# A nanobody against a DUF3368 domain-containing protein

The starting design is a nanobody that lies against its target, a DUF3368 domain-containing protein from unclassified Acidobacteriota, using all three CDR loops and part of its framework. Every structure and outcome here is a computer prediction, untested at the bench.

Target: MSIVVSDTSPIRAFHFLRQISLLQRLFGAVIIPPAVANELIHPAHPFEPLDLSVIPFVEVRAPHDQQRVAHYANSLDIGEAEAITLAAELGALLLIDEIDGRAAAAAAGIPFVGVLGVLARAKREHLIDEVRPLIDRLRTELRFRIAEKLYKEFLEANGEKV

Starting nanobody: QVQLQESGGGLVQPGGSLRLSCSASGSSISGYFMGWYRQALGKQRELVANIFLNGITAYIDSVKGRFTISRDNAKNMVYLQMNSLKPEDTAVYFCNALVVRQGRVDEIEDYWGQGTQVTVSS

Modelled complex:
Amino acid sequence: MSIVVSDTSPIRAFHFLRQISLLQRLFGAVIIPPAVANELIHPAHPFEPLDLSVIPFVEVRAPHDQQRVAHYANSLDIGEAEAITLAAELGALLLIDEIDGRAAAAAAGIPFVGVLGVLARAKREHLIDEVRPLIDRLRTELRFRIAEKLYKEFLEANGEKV
Amino acid sequence: QVQLQESGGGLVQPGGSLRLSCSASGSSISGYFMGWYRQALGKQRELVANIFLNGITAYIDSVKGRFTISRDNAKNMVYLQMNSLKPEDTAVYFCNALVVRQGRVDEIEDYWGQGTQVTVSS
Repeated sequence: MSIVVSDTSPIRAFHFLRQISLLQRLFGAVIIPPAVANELIHPAHPFEPLDLSVIPFVEVRAPHDQQRVAHYANSLDIGEAEAITLAAELGALLLIDEIDGRAAAAAAGIPFVGVLGVLARAKREHLIDEVRPLIDRLRTELRFRIAEKLYKEFLEANGEKV
Repeated sequence: QVQLQESGGGLVQPGGSLRLSCSASGSSISGYFMGWYRQALGKQRELVANIFLNGITAYIDSVKGRFTISRDNAKNMVYLQMNSLKPEDTAVYFCNALVVRQGRVDEIEDYWGQGTQVTVSS
């Protein structure tokens, strides 16, 4: 298992899918910064609050380099700014889907993976049988934006019918 | 693409030391996140230590201060120096190489060695 720092939306996605345990099974522990924890506990509508006590493998840990946080916060929300900074401090894999946050992580040399990459890995590890039911729920119920070409490529890459 | 082979395991008394080595072939490890994992009898495999491209290291709490991970990219080697060994460190130790290939869909790729047994008993 690798050390993983997560942004808000991947945690919310796996919680919605009732698959949050996949993160523990694949990665062991997941670390979130305080801004991400706050967004999960006190979300904007229409999201429901997440009780962190039901996911005890998730640890809240603050980044130390507040100048670096401030640098990222000029163009990213505070949750992403803290997550990228913390991942750099810990040498961790960053779980993030937002395009500007991923670009910042890439520029900083921080490894990152999105929700789809985690689902594909979970199938490869035989933790789930199919990715299609999960991605379909993300698309229709959470309005998770997946271009039709990407959707088809993802299903094909995982040996599933389009 | 990368093949990993661990060595250096063995039987040691409590308080002793061992140095594990992980030899890589087939590809350079310079682009990989490298780690040591262990699996005790009847338990799931767990992280012990990671070392990343920027030299940052991370350890689980039970080994902090006792274990040191290092890498030598020129020799394609990763090491785990284990000091002050305890019976609870008894496990098969595995070397791991991880990379995430970025694209439209990120792909986590990792490679594992066959493992080396470490046994700590009097």

Residues are numbered sequentially along each chain, without an antibody scheme. The binder's framework meets the target's N-terminus, with Tyr37 on target Met1 and Leu47 on target Ile3. In CDR1, Phe33 rests on target Pro111, while Phe52 in CDR2 covers target Gly91 and Ala92.

CDR3 mixes polar and hydrophobic contacts. Its Gln102 and Asp106 hydrogen-bond to the target's backbone, Asp106 and Asp110 pair with target arginines, and Val105 and Ile108 sit on mostly nonpolar patches.

## CDR3 and the target surface around Val113

The first variant, I108P, is predicted to destabilize the complex. Binder Ile108 nestles against target Phe27, Val113 and Arg121, and its backbone hydrogen-bonds to target Arg124. With proline, the model cannot place the nanobody reliably. Proline restricts the backbone, lacks an amide hydrogen and has less reach, any of which could disturb this fit.

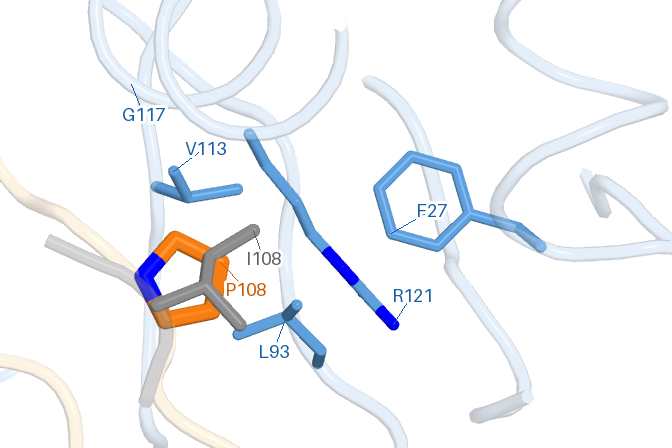
I108P near target Phe27, Val113 and Arg121, with the old side chain in gray, the new one in orange and target residues in blue. Only one of the repeated predictions is pictured each time, with dashes for its possible hydrogen bonds; the text counts only contacts that most of the models share.

Combining V105W with D106H is computed to be about neutral relative to the starting design. Binder Trp105 keeps valine's contacts with target Leu116, Leu150 and Phe154 and extends to Glu153 and Ala157. Binder His106 touches target Phe112 and Val113, but gives up aspartate's salt bridge to Arg102 and hydrogen bond to the Gly114 backbone. Nearby, binder Gln102 lets go of target Phe112, and binder Val100 picks up target Pro111. Added packing may offset the lost polar bonds, but neither substitution is kept.

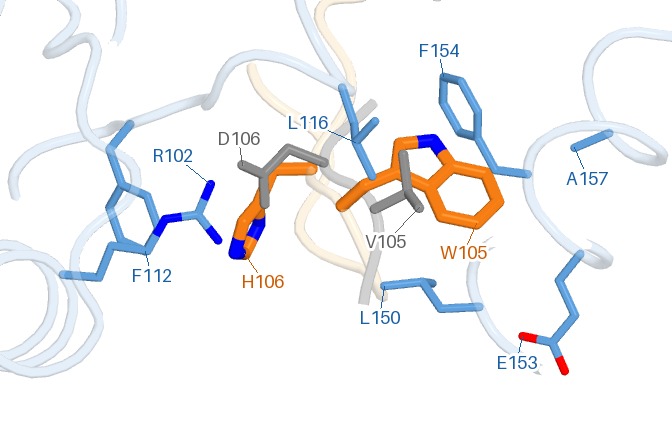
V105W and D106H with target Arg102, Phe112, Leu150 and Phe154.

D106Y with E107R gives a large predicted loss. Binder Glu107 has no steady partner to begin with, whereas Asp106 pairs with target Arg102, and the variant has no dependable docked structure. Removing two negative charges and adding a positive one probably suits this arginine-rich surface poorly.

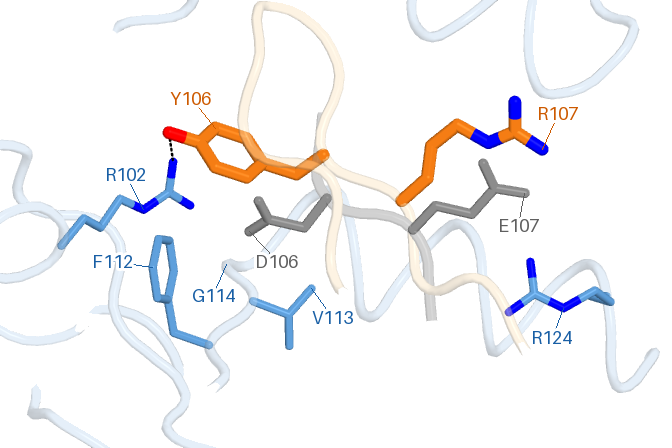
D106Y and E107R beside target Arg102, Val113 and Arg124.

On its own, D106M underperforms badly in silico. Methionine is flexible and could lie against target Val113, but it cannot replace the salt bridge and is a weak hydrogen-bond acceptor. This single substitution is enough to leave the nanobody's position uncertain.

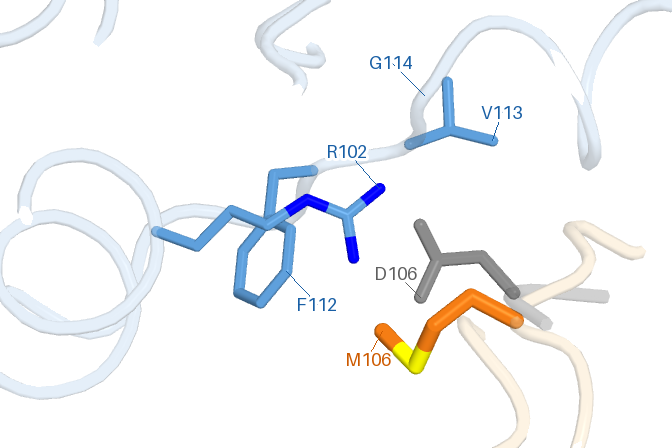
D106M with target Arg102 and the Phe112 to Gly114 segment.

The pair F33V and D106L is computed to be strongly unfavorable. Valine shrinks the side chain that covers target Pro111, and leucine offers roughly aspartate's shape without its charge. No convincing arrangement emerges, and the two effects cannot be separated.

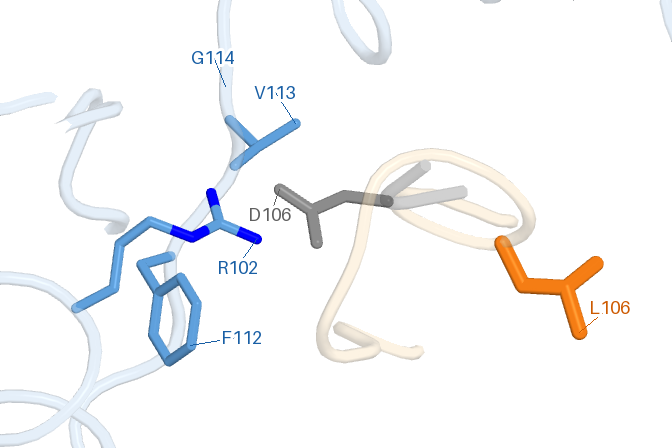
D106L near target Arg102, Val113 and Gly114, with the variant laid onto the earlier design's pose.

With Q102I and D106Q, the nanobody is far less likely to bind, by the model. The original side chains hydrogen-bond to the target backbone at Phe112 and Gly114, respectively. Isoleucine's side chain cannot make such a bond, and glutamine, though polar, has no charge to offer target Arg102. Either could explain why the model fails to settle on a complex.

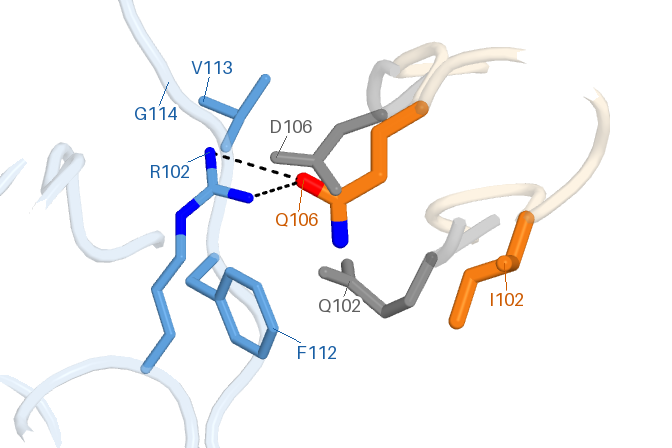
Q102I and D106Q alongside target Arg102, Phe112 and Gly114.

D106F is predicted to destabilize the complex severely. A bulky ring replaces the carboxylate between target Arg102 and Gly114, probably leaving both without a polar partner, and the docking becomes unreliable. The starting nanobody remains the best design so far.

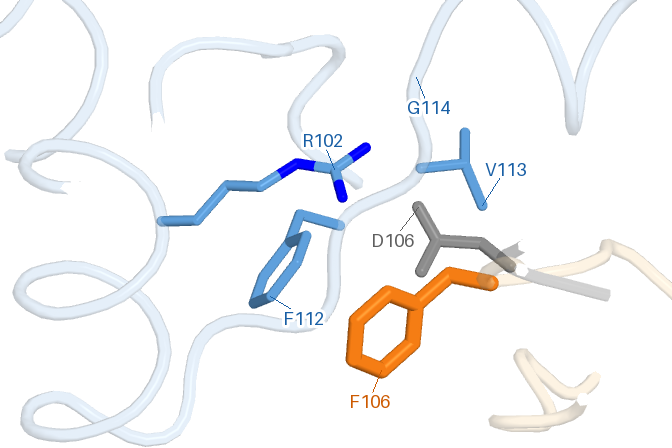
D106F among target Arg102, Phe112, Val113 and Gly114.

## CDR2 and the flanks of CDR3

L53I with R104P outperforms the starting design in silico. Binder position 53 has no steady target contact before or after, and Pro104, like the arginine it replaces, only grazes target Leu150 and Glu153. Elsewhere, binder Phe52 gains target Ala88 and binder Ala58 gains target Leu90, while binder Ile108 slips off target Phe27.

Contacts at the substituted sites do not explain the result. Proline may help hold CDR3 in shape, but neither substitution is tested alone. Both carry forward in the best design so far.

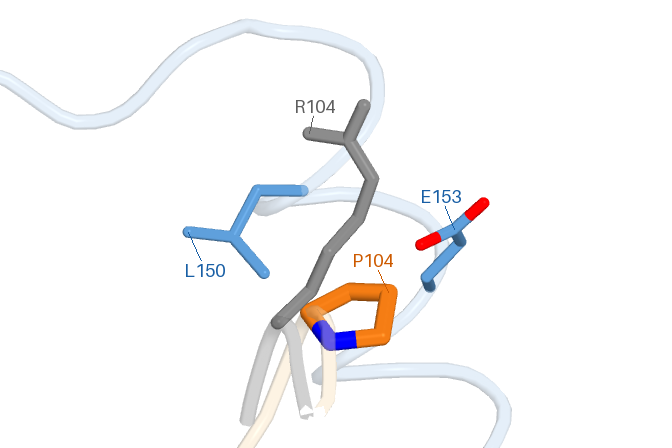
R104P next to target Leu150 and Glu153.

Added to that design, D110W makes essentially no predicted difference. Binder Asp110's salt bridge to target Arg121 gives way to a tryptophan lying against target Leu26, Phe27 and Arg121. Binder Ile108 regains target Phe27 and moves its backbone hydrogen bond from Arg124 to Arg121, while binder Phe33 loses target Gly109. Packing appears to trade evenly with charge pairing here, and Asp110 stays.

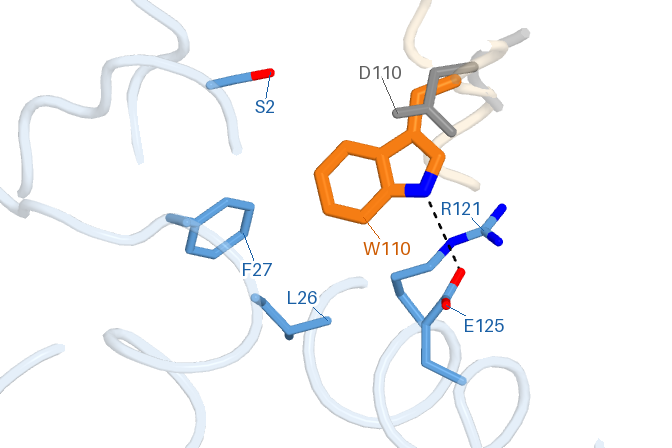
D110W with target Leu26, Phe27, Arg121 and Glu125.

F52G together with D106S is a steep predicted loss. Glycine removes the ring that rests on target Ala88 and Gly91, and serine is too short and neutral to replace the salt bridge to target Arg102. With two separate patches altered, the model finds no trustworthy placement.

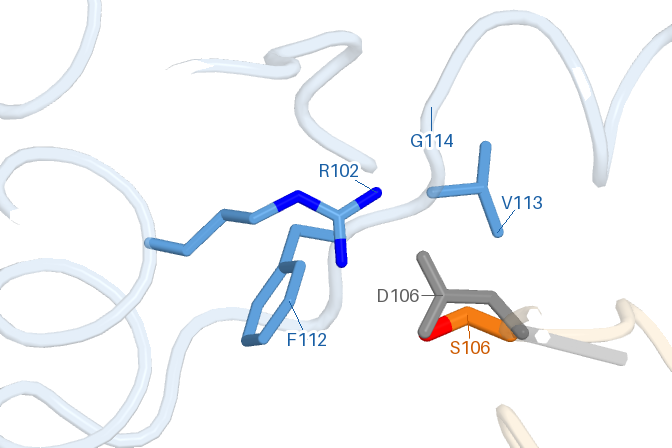
D106S beside target Arg102, Val113 and Gly114.

The variant carrying F52I and Q102E is computed to be much less favorable than the best design so far. Its bound geometry is unresolved, so explanations rest on the old contacts. Branched isoleucine may fit over target Ala88 and Gly91 less well than a flat ring, and glutamate cannot donate a hydrogen bond to the target's Phe112 backbone as glutamine can.

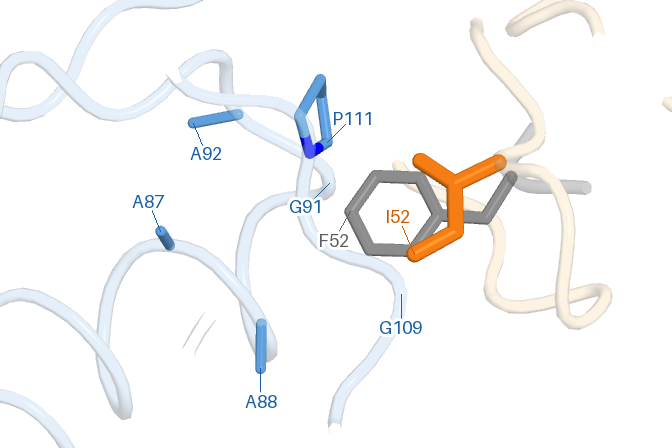
F52I near target Ala88, Gly91, Ala92 and Gly109.

## The target's Pro111 to Gly114 loop

V100N underperforms in silico. Binder Val100 lightly brushes target Leu93, Pro111, Phe112 and Val113, whereas asparagine skims only Phe112. Binder Ile108 gains target Leu93, but binder Phe52 loses target Ala88, and binder Gln102 loses its hydrogen bond to target Phe112. A polar amide seems ill suited to these nonpolar surroundings, and valine is retained.

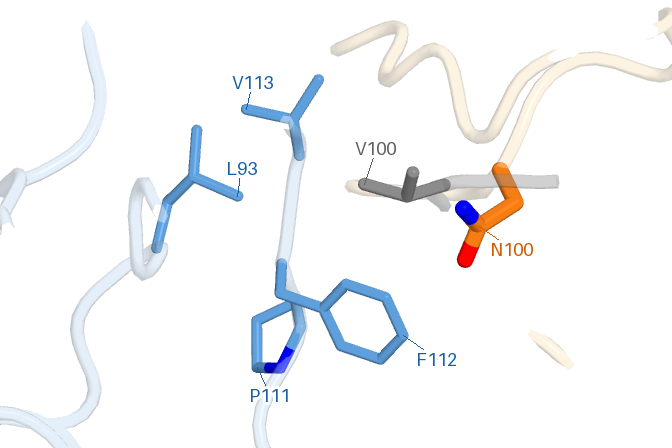
V100N among target Leu93, Pro111, Phe112 and Val113.

D106E is predicted to stabilize the complex greatly, and it joins the best design so far. Glutamate makes the same contacts as aspartate: a salt bridge to target Arg102, packing against Val113 and a hydrogen bond to the Gly114 backbone. The additions lie elsewhere, as binder Phe52, Val105 and Ile108 reach target Gly109, Ala157 and Phe27, respectively.

The extra methylene plausibly lets the carboxylate keep its partners while the rest of the nanobody settles more closely. Glutamate is also the only replacement tried here that preserves the negative charge.

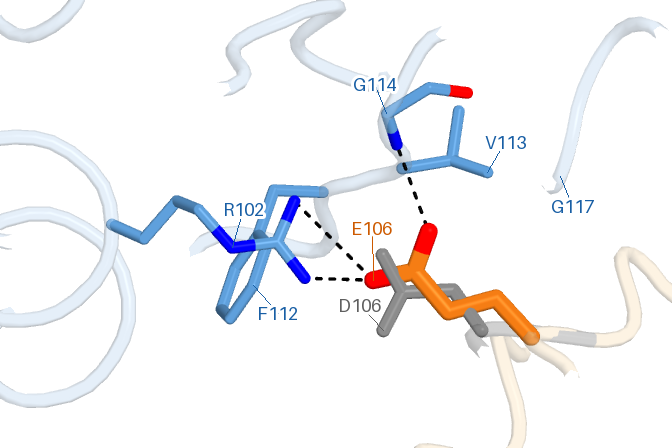
D106E with target Arg102, Val113, Gly114 and Gly117.

## Around target Gly91 and the N-terminus

N50D with D110T makes the nanobody much less likely to bind, by the model. In the best design so far, binder Asn50 hydrogen-bonds to the backbone of target Leu90 and Gly91, while binder Asp110 touches target Met1 and pairs with Arg121. The variant cannot be positioned with confidence. Aspartate at 50 may be repelled by backbone carbonyls, and threonine forfeits the salt bridge. The tolerance for D110W casts suspicion on N50D without proving it responsible.

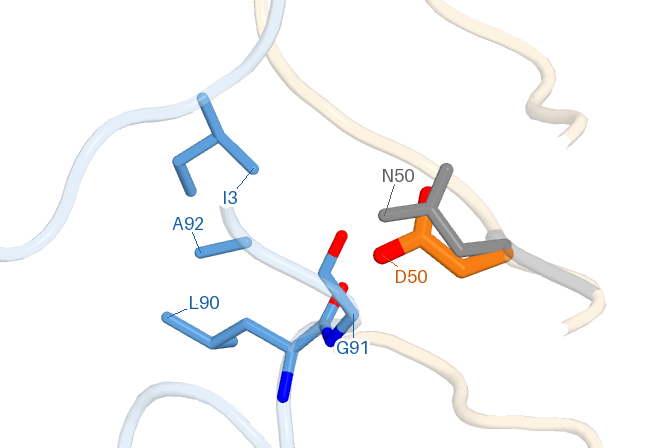
N50D near target Ile3, Leu90 and Gly91, with the variant laid onto the earlier design's pose.

N50S with N96R yields a predicted gain, and both are kept. Binder Ser50 has no steady contact, giving up asparagine's bonds to target Leu90 and Gly91. At binder position 96, asparagine's hydrogen bond to target Ser2 is replaced by one from arginine to the Gly91 backbone.

The nanobody also shifts. Its Tyr37 trades contact with target Ser2 and a bond to the Ile3 backbone for a bond to the Gly91 backbone, and its Leu47 moves from target Ile3 to Gly91. Binder Ile53 now forms a backbone-to-backbone hydrogen bond with target Gly109. The smaller serine may make room for arginine, but the credit belongs to the pair.

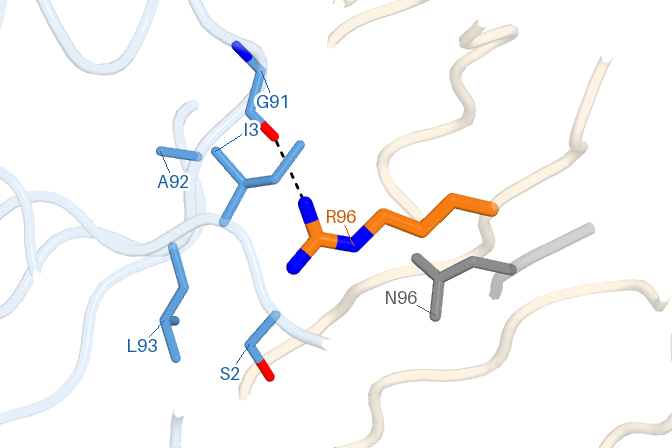
N96R beside target Ser2, Ile3, Gly91 and Leu93.

## The whole interface

The best design overall carries N50S, L53I, N96R, R104P and D106E. It far outperforms the starting nanobody in silico, and its interface is confidently predicted.

Final nanobody: QVQLQESGGGLVQPGGSLRLSCSASGSSISGYFMGWYRQALGKQRELVASIFINGITAYIDSVKGRFTISRDNAKNMVYLQMNSLKPEDTAVYFCRALVVRQGPVEEIEDYWGQGTQVTVSS

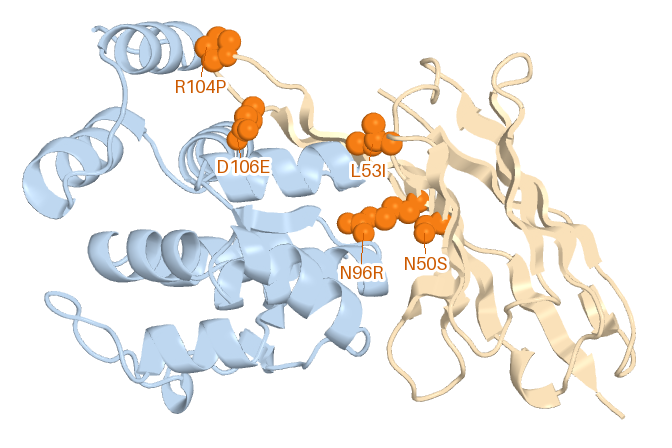
The final complex, with the target in pale blue, the binder in pale orange and side chains that differ from the start as orange spheres.

The predictions most clearly favor a carboxylate at binder position 106, preferably glutamate, linking target Arg102 and the Gly114 backbone. Every variant without one suffers a large predicted loss, except the one pairing His106 with Trp105.

Around that anchor, the modelled interface relies on hydrophobic side chains. Binder Leu98 and Val100 cover target Leu93 and Pro111 to Val113, binder Val105 meets target Phe154 and Ala157, and binder Ile108 lies against target Phe27 and Val113. The best design also keeps its aromatic Phe33 and Phe52, although neither is tested alone.

The target's exposed backbone favors hydrogen-bond partners: binder Tyr37 and Arg96 for Gly91, and binder Asn54 and the Ile53 backbone for Ala107 to Gly109. Binder position 110 accepts either aspartate or tryptophan, while Ile53 with Pro104, and Ser50 with Arg96, are supported only as pairs.

The predictions argue against removing the binder's charge at 106, putting proline at 108 or putting asparagine at 100. More tentatively, they discourage acids at binder positions 50 and 102, where the starting amides can donate hydrogen bonds to the target's backbone.